Engineer: The target is YrkD, from Bacillales: MADVKNKYEYPQETKNRLKRIEGQVRGVLKMMEEDKDCKDVITQLSAARSAMDRAIGYIVAKNLETCIREAKEEGESAEELINEAVNMIVKSR

The starting binder is: SMTIVSLLAEFAQGEATPEEAKEKLRKLLREQIEENEEAFEANPELAEELLSLDEEFNSEVDFEEETDDNREKIIEFLLQLAVYIQEILNQ

Folding the sequences together gives this model.
Amino acid sequence: MADVKNKYEYPQETKNRLKRIEGQVRGVLKMMEEDKDCKDVITQLSAARSAMDRAIGYIVAKNLETCIREAKEEGESAEELINEAVNMIVKSR
Amino acid sequence: SMTIVSLLAEFAQGEATPEEAKEKLRKLLREQIEENEEAFEANPELAEELLSLDEEFNSEVDFEEETDDNREKIIEFLLQLAVYIQEILNQ
Repeated sequence: MADVKNKYEYPQETKNRLKRIEGQVRGVLKMMEEDKDCKDVITQLSAARSAMDRAIGYIVAKNLETCIREAKEEGESAEELINEAVNMIVKSR
Repeated sequence: SMTIVSLLAEFAQGEATPEEAKEKLRKLLREQIEENEEAFEANPELAEELLSLDEEFNSEVDFEEETDDNREKIIEFLLQLAVYIQEILNQ
């Protein structure tokens, strides 16, 4: 219901990236249930974390593209928006 | 001189084609490495990661097409690269 006030719609490609990550996490849980070696579990979990980092970058990039297009129409600097996006990604890690 | 941020802005605003962005990126990376040799020598793993990102970029992006999907991949890549270079140069 809070999202009713926000008209932002996430593209299917963004959701597909998250669905792939969901499968990776589910796979790690299955490895744990099967008592797989800790090193193998951590390796797979690290891969899921990397996929999450890439998904965050993708989401930020999609939002940035829209903001830059709007800034061009208003004659505003795109470089400031890009620096904010860079900082957002750095802080997420 | 040009930065990754200014290149991304130029491309995202439609002022450069994918092929022009590739050529400018290649020149910019060479200049960054040459101008900051000490930083890259102190962080050889990060320099290797930068080269790996460049290789992935060239293999995944069609620089002769201007489809929306291809454009989005270029923007995503340039943004990730800007983050990475900032981390190498100590922000």

Analyst: All structures and outcomes here are predictions, not measurements.

Engineer: Is the L79F, Y84Q variant a stronger binder than the start?

Analyst: Yes, it is predicted stronger and becomes the reference. Binder Phe79, on helix 5, keeps leucine's contacts with the target's hydrophobic Val60, Ala61, Leu64, Ala85, Val86 and Ile89, and adds Gly57. Binder position 84 has no steady contact either way. Fuller packing may help, though neither change is isolated.

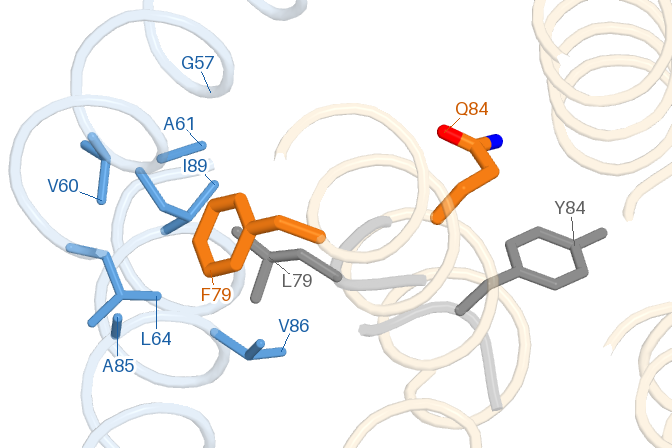
L79F and Y84Q, old side chains gray and new orange, with target residues including Gly57, Leu64 and Ile89 in blue. Here and below, any dashes link polar atoms that lie close in one sampled model; only those that persist from model to model count as bonds in the text.

Engineer: Would it bind better or worse after S6K, E76Y and V83E?

Analyst: Far worse, apparently, with no reliable pose predicted. Binder Ser6 only grazes the target, but Glu76 lies against target Tyr58 and Ala61, and binder Val83 against target Val86 and Ile89. Burying a charge against that last pair is plausibly costly.

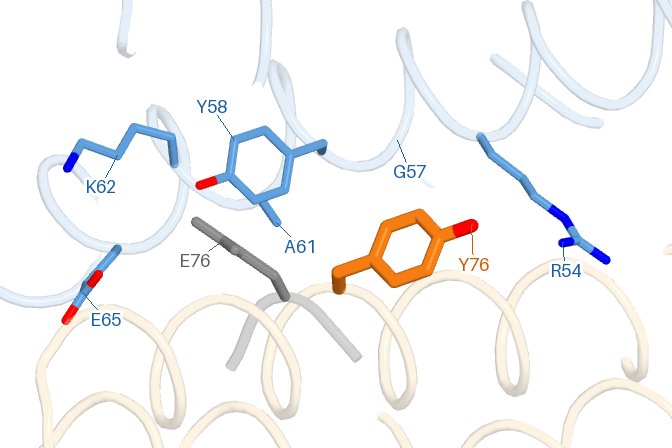
E76Y with target Tyr58, Ala61 and Lys62.

Engineer: Is binding lost with Q13L and E56Q?

Analyst: No, it should be preserved, and the reference stays. Binder Leu13 gives up a backbone hydrogen bond to target Lys72 but gains packing with target Ile68 and Arg69. Binder Gln56 loses the salt bridge to target Arg54. The effects may cancel.

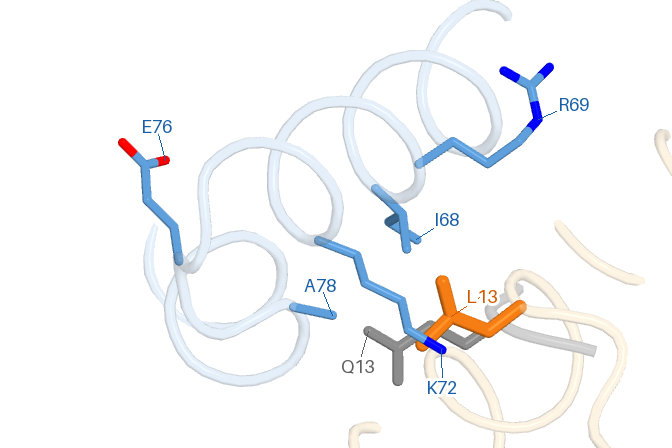
Q13L with target Ile68, Arg69 and Lys72.

Engineer: Could A12I, E49L and I75Y weaken the interaction?

Analyst: Yes, weakening is predicted. Binder Ile12 still meets only target Ile68, while binder Tyr75 adds a hydrogen bond to target Ala61's backbone. However, binder Leu49 loses the hydrogen bond to target Ser50, and helix 4 lets go of target Arg54, perhaps outweighing that gain.

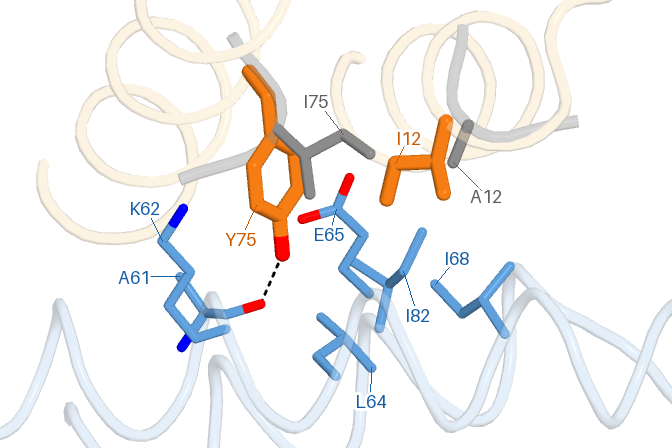
I75Y and A12I with target Ala61, Glu65 and Ile68.

Engineer: Would the L53M, E76K, F79I candidate outcompete the reference?

Analyst: No, it is expected to lose badly, and its placement is uncertain. Binder Lys76 reverses a charge near basic target residues, and branched Ile79 may fit the hydrophobic patch poorly. L53M also alters a contact with target Arg54, so blame is unclear.

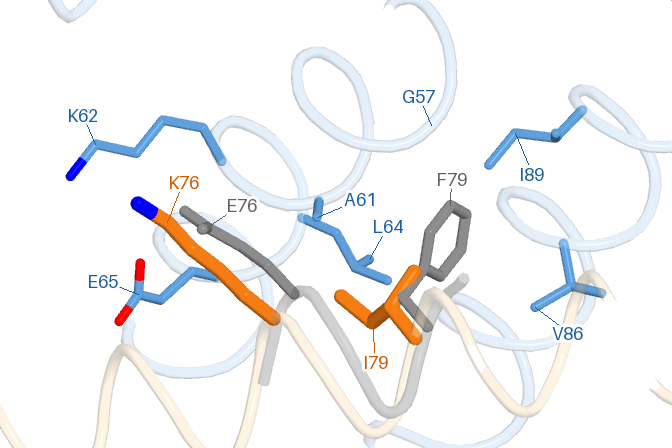
F79I and E76K with target Ala61, Lys62 and Leu64.

Engineer: Is binding diminished with L8I, E49I and E76D?

Analyst: Yes, modelled binding is diminished. Binder Ile8 retains target Ile82, but binder Ile49 cannot hydrogen-bond to target Ser50. Binder Asp76 keeps the charge yet loses target Tyr58 and Ala61, suggesting that length matters.

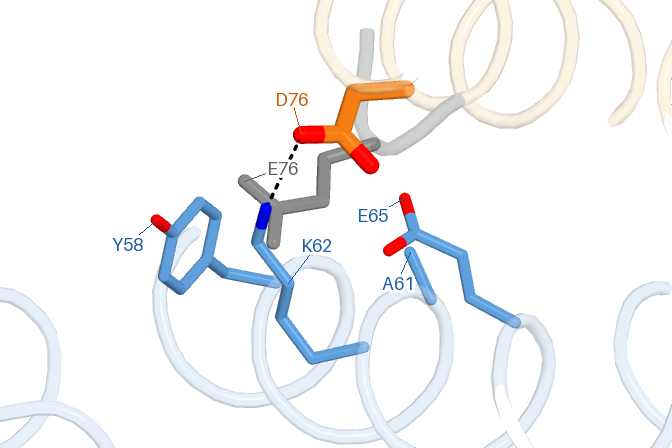
E76D with target Tyr58 and Ala61.

Engineer: Do I75A, F79S and Q86R make a stronger binder?

Analyst: No, it is predicted far weaker, without a dependable pose. Shrinking binder Ile75 and Phe79 probably strips packing from target Glu65 and the hydrophobic patch. Binder Arg86 brings charge where glutamine touches target Val86 and Val90.

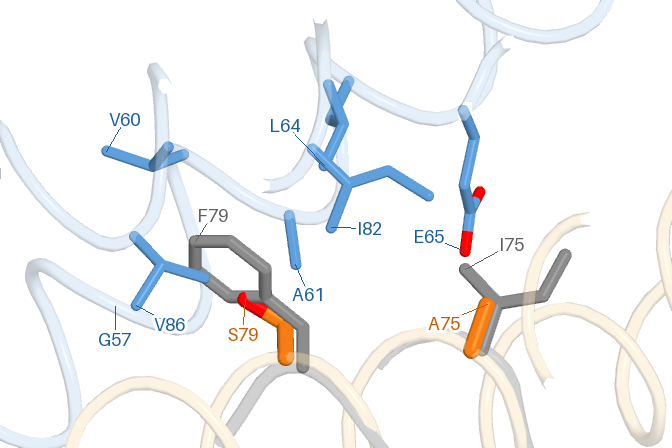
F79S and I75A laid onto the earlier design's pose, with target Val60, Leu64 and Glu65.

Engineer: Would binding be better or worse after L53K and Q86P?

Analyst: Worse, by the prediction. Binder position 53 loses target Arg54, possibly through charge repulsion. Binder Pro86 loses target Val86 and Val90, and proline may also distort helix 5.

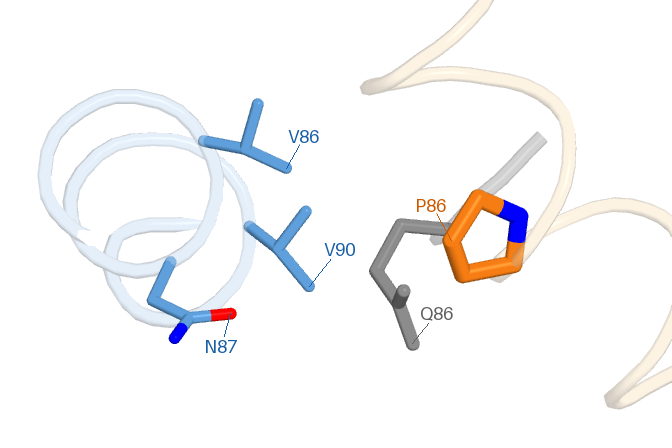
Q86P with target Val86, Asn87 and Val90.

Engineer: Is binding lost with F79L, Q80L and V83A?

Analyst: No, a large gain is predicted, making this the reference. Binder Leu79 keeps the hydrophobic patch apart from target Gly57. Binder Leu80 packs against target Arg54 instead of hydrogen-bonding to its backbone, and binder Ala83 keeps target Ile89 while releasing Val86. Binder Gln84 now hydrogen-bonds to target Arg93. Smaller side chains at 79 and 83 may let helix 5 settle better, but the credit belongs to the combination.

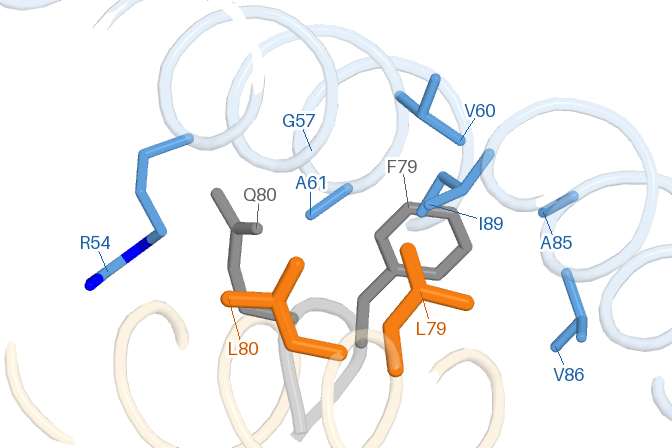
F79L and Q80L with target Arg54, Gly57 and Ile89.

Engineer: Could A9V, E76N and E87S weaken the interaction?

Analyst: Yes, it is expected to weaken greatly. Binder Val9 presses closer than alanine to target Ala78, Glu79 and Ile82. Binder Asn76 and Ser87 lose salt bridges to target Arg17 and Arg93, respectively. Crowding and lost charge pairing could both contribute.

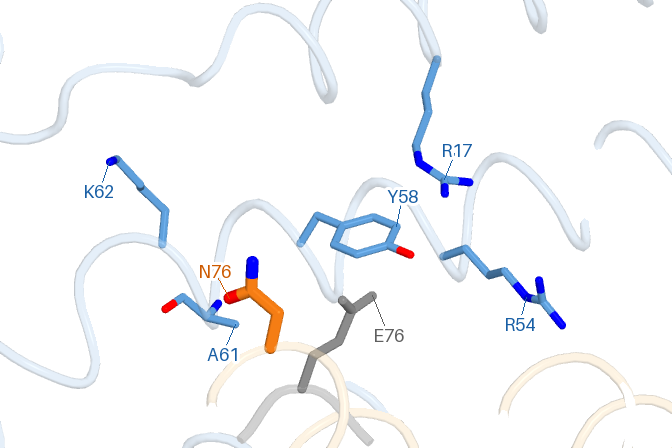
E76N with target Arg17, Tyr58 and Ala61.

Engineer: Would the A9V, Q84I candidate outcompete the reference?

Analyst: No, it is predicted to fall far behind. Binder Ile84 loses the hydrogen bond to target Arg93. Binder Val9 again adds packing, while neighbouring Val5 loses target Glu79 and Asn83, hinting that extra bulk displaces helix 1.

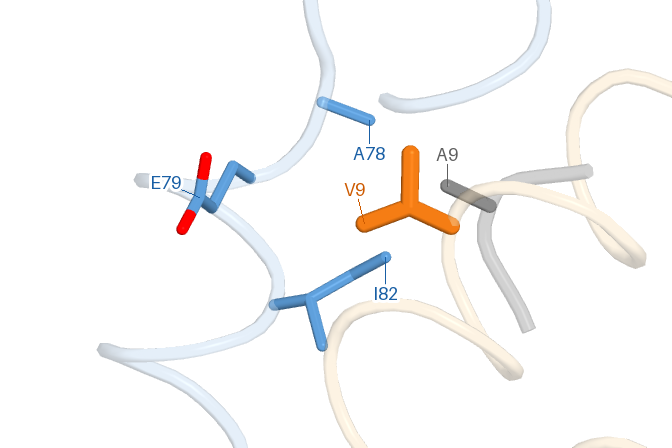
A9V with target Ala78, Glu79 and Ile82.

Engineer: Is binding diminished with L8I, A12L and I75L?

Analyst: No, computed binding is enhanced, and all three changes enter the reference. Binder Ile8 keeps target Ile82. Binder Leu12 reaches beyond target Ile68 to Leu64 and Ile82, while binder Leu75 adds target Ala61 alongside Glu65. Binder Glu60 and Glu76 also gain salt bridges to target Arg54. Broader hydrophobic coverage and charge pairing plausibly help.

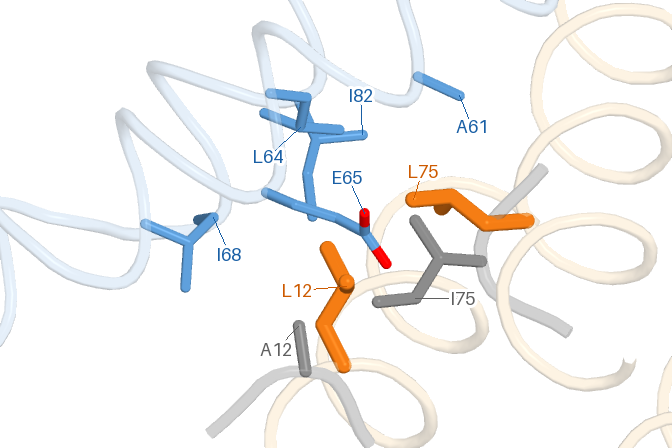
A12L and I75L with target Ala61, Leu64, Ile68 and Ile82.

Engineer: Is the V5F, E60M, D69Y variant stronger than the reference?

Analyst: No, it is predicted weaker. Binder Phe5 trades target Glu79 for Val86, and binder Tyr69 gains a hydrogen bond to target Glu13. But binder positions 60 and 76 both lose their salt bridges to target Arg54, which may cost more.

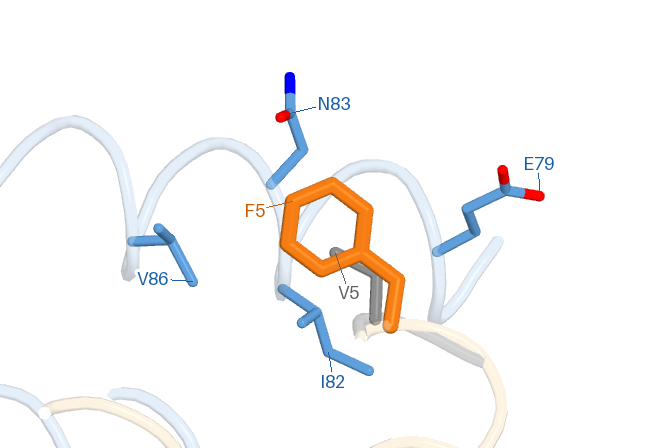
V5F with target Ile82, Asn83 and Val86.

Engineer: Would it bind better or worse after E56H and L75Y?

Analyst: Much worse, in the prediction. Binder His56 only brushes target Arg54, losing the salt bridge. Binder Tyr75 hydrogen-bonds to target Ala61's backbone and reaches Leu64, while binder Leu12 loses target Leu64, Ile68 and Ile82. The ring may crowd it out.

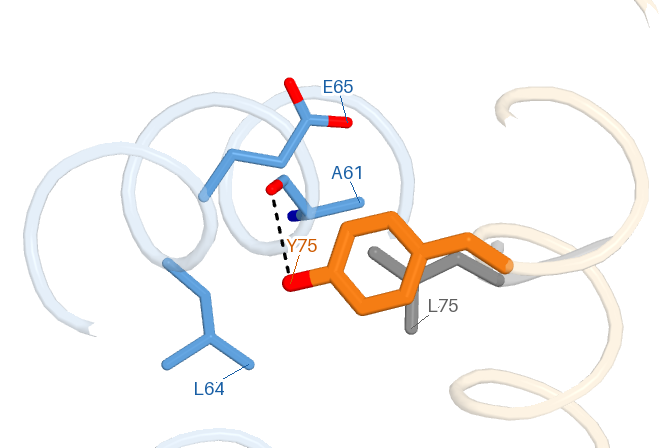
L75Y with target Ala61, Leu64 and Glu65.

Engineer: Is binding lost with L79Y and Q84K?

Analyst: Yes, modelled binding declines sharply. Binder Tyr79 picks up target Ala85 but loses Val60 and Leu64; since phenylalanine fits earlier, the hydroxyl or the altered neighbours may be responsible. Binder Lys84 replaces a hydrogen bond with a like charge beside target Arg93.

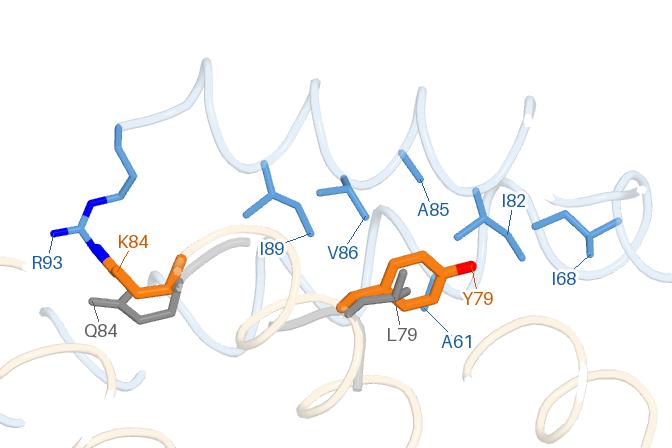
L79Y and Q84K with target Ala61, Ala85 and Arg93.

Engineer: Could E56Q, E72H and F77L weaken the interaction?

Analyst: Unlikely; it is predicted to stay similar, so the reference stands. Binder Gln56 holds target Arg54 by a hydrogen bond instead of a salt bridge, and binder Leu77 touches it as phenylalanine does. Binder His72 exchanges a salt bridge with target Lys62 for a hydrogen bond to target Glu65, plausibly an even trade.

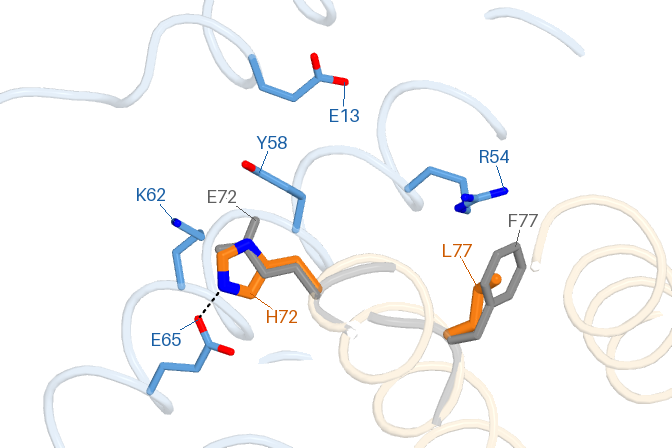
E72H and F77L with target Arg54, Lys62 and Glu65.

Engineer: Which design is best overall?

Analyst: The one carrying L8I, A12L, I75L, Q80L, V83A and Y84Q, with Leu79 restored. Its interface is confidently modelled, and it is predicted to bind far better than the start: SMTIVSLIAEFLQGEATPEEAKEKLRKLLREQIEENEEAFEANPELAEELLSLDEEFNSEVDFEEETDDNREKILEFLLLLAAQIQEILNQ

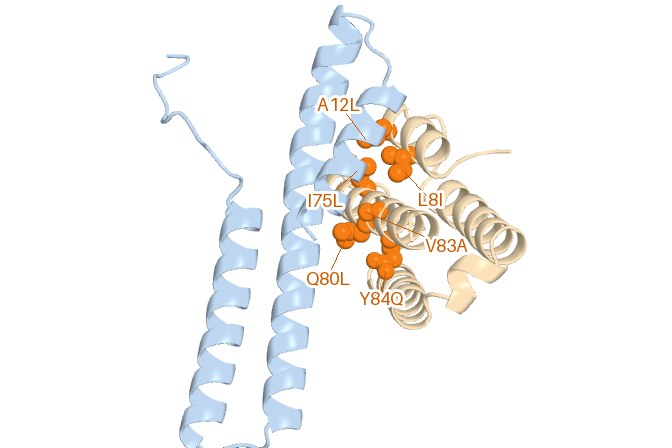
The final complex, target pale blue and binder pale orange, with side chains that differ from the start as orange spheres.

Engineer: What does this target want from a binder?

Analyst: The predictions favor a hydrophobic centre of mostly aliphatic side chains. On binder helix 5, Leu75, Leu79, Leu80 and a small Ala83 cover the target around Val60, Ala61, Leu64 and Ile89, with phenylalanine also workable at 79 in an earlier setting. On binder helix 1, Val5, Ile8 and Leu12 gather around target Ile82, the last also reaching Leu64 and Ile68.

Around that centre, they favor acidic or polar partners for the target's arginines: binder Glu76 for Arg17 and Arg54, binder Glu56 and Glu60 for Arg54, and binder Gln84 and Glu87 for Arg93. Glutamine appears tolerable at 56, whereas every candidate replacing binder Glu76 fares worse.

They disfavor binders with valine at 9, tyrosine at 75, serine, isoleucine or tyrosine at 79, glutamate at 83, lysine at 84 or proline at 86. Because the changes come in groups, each single-position preference remains an inference.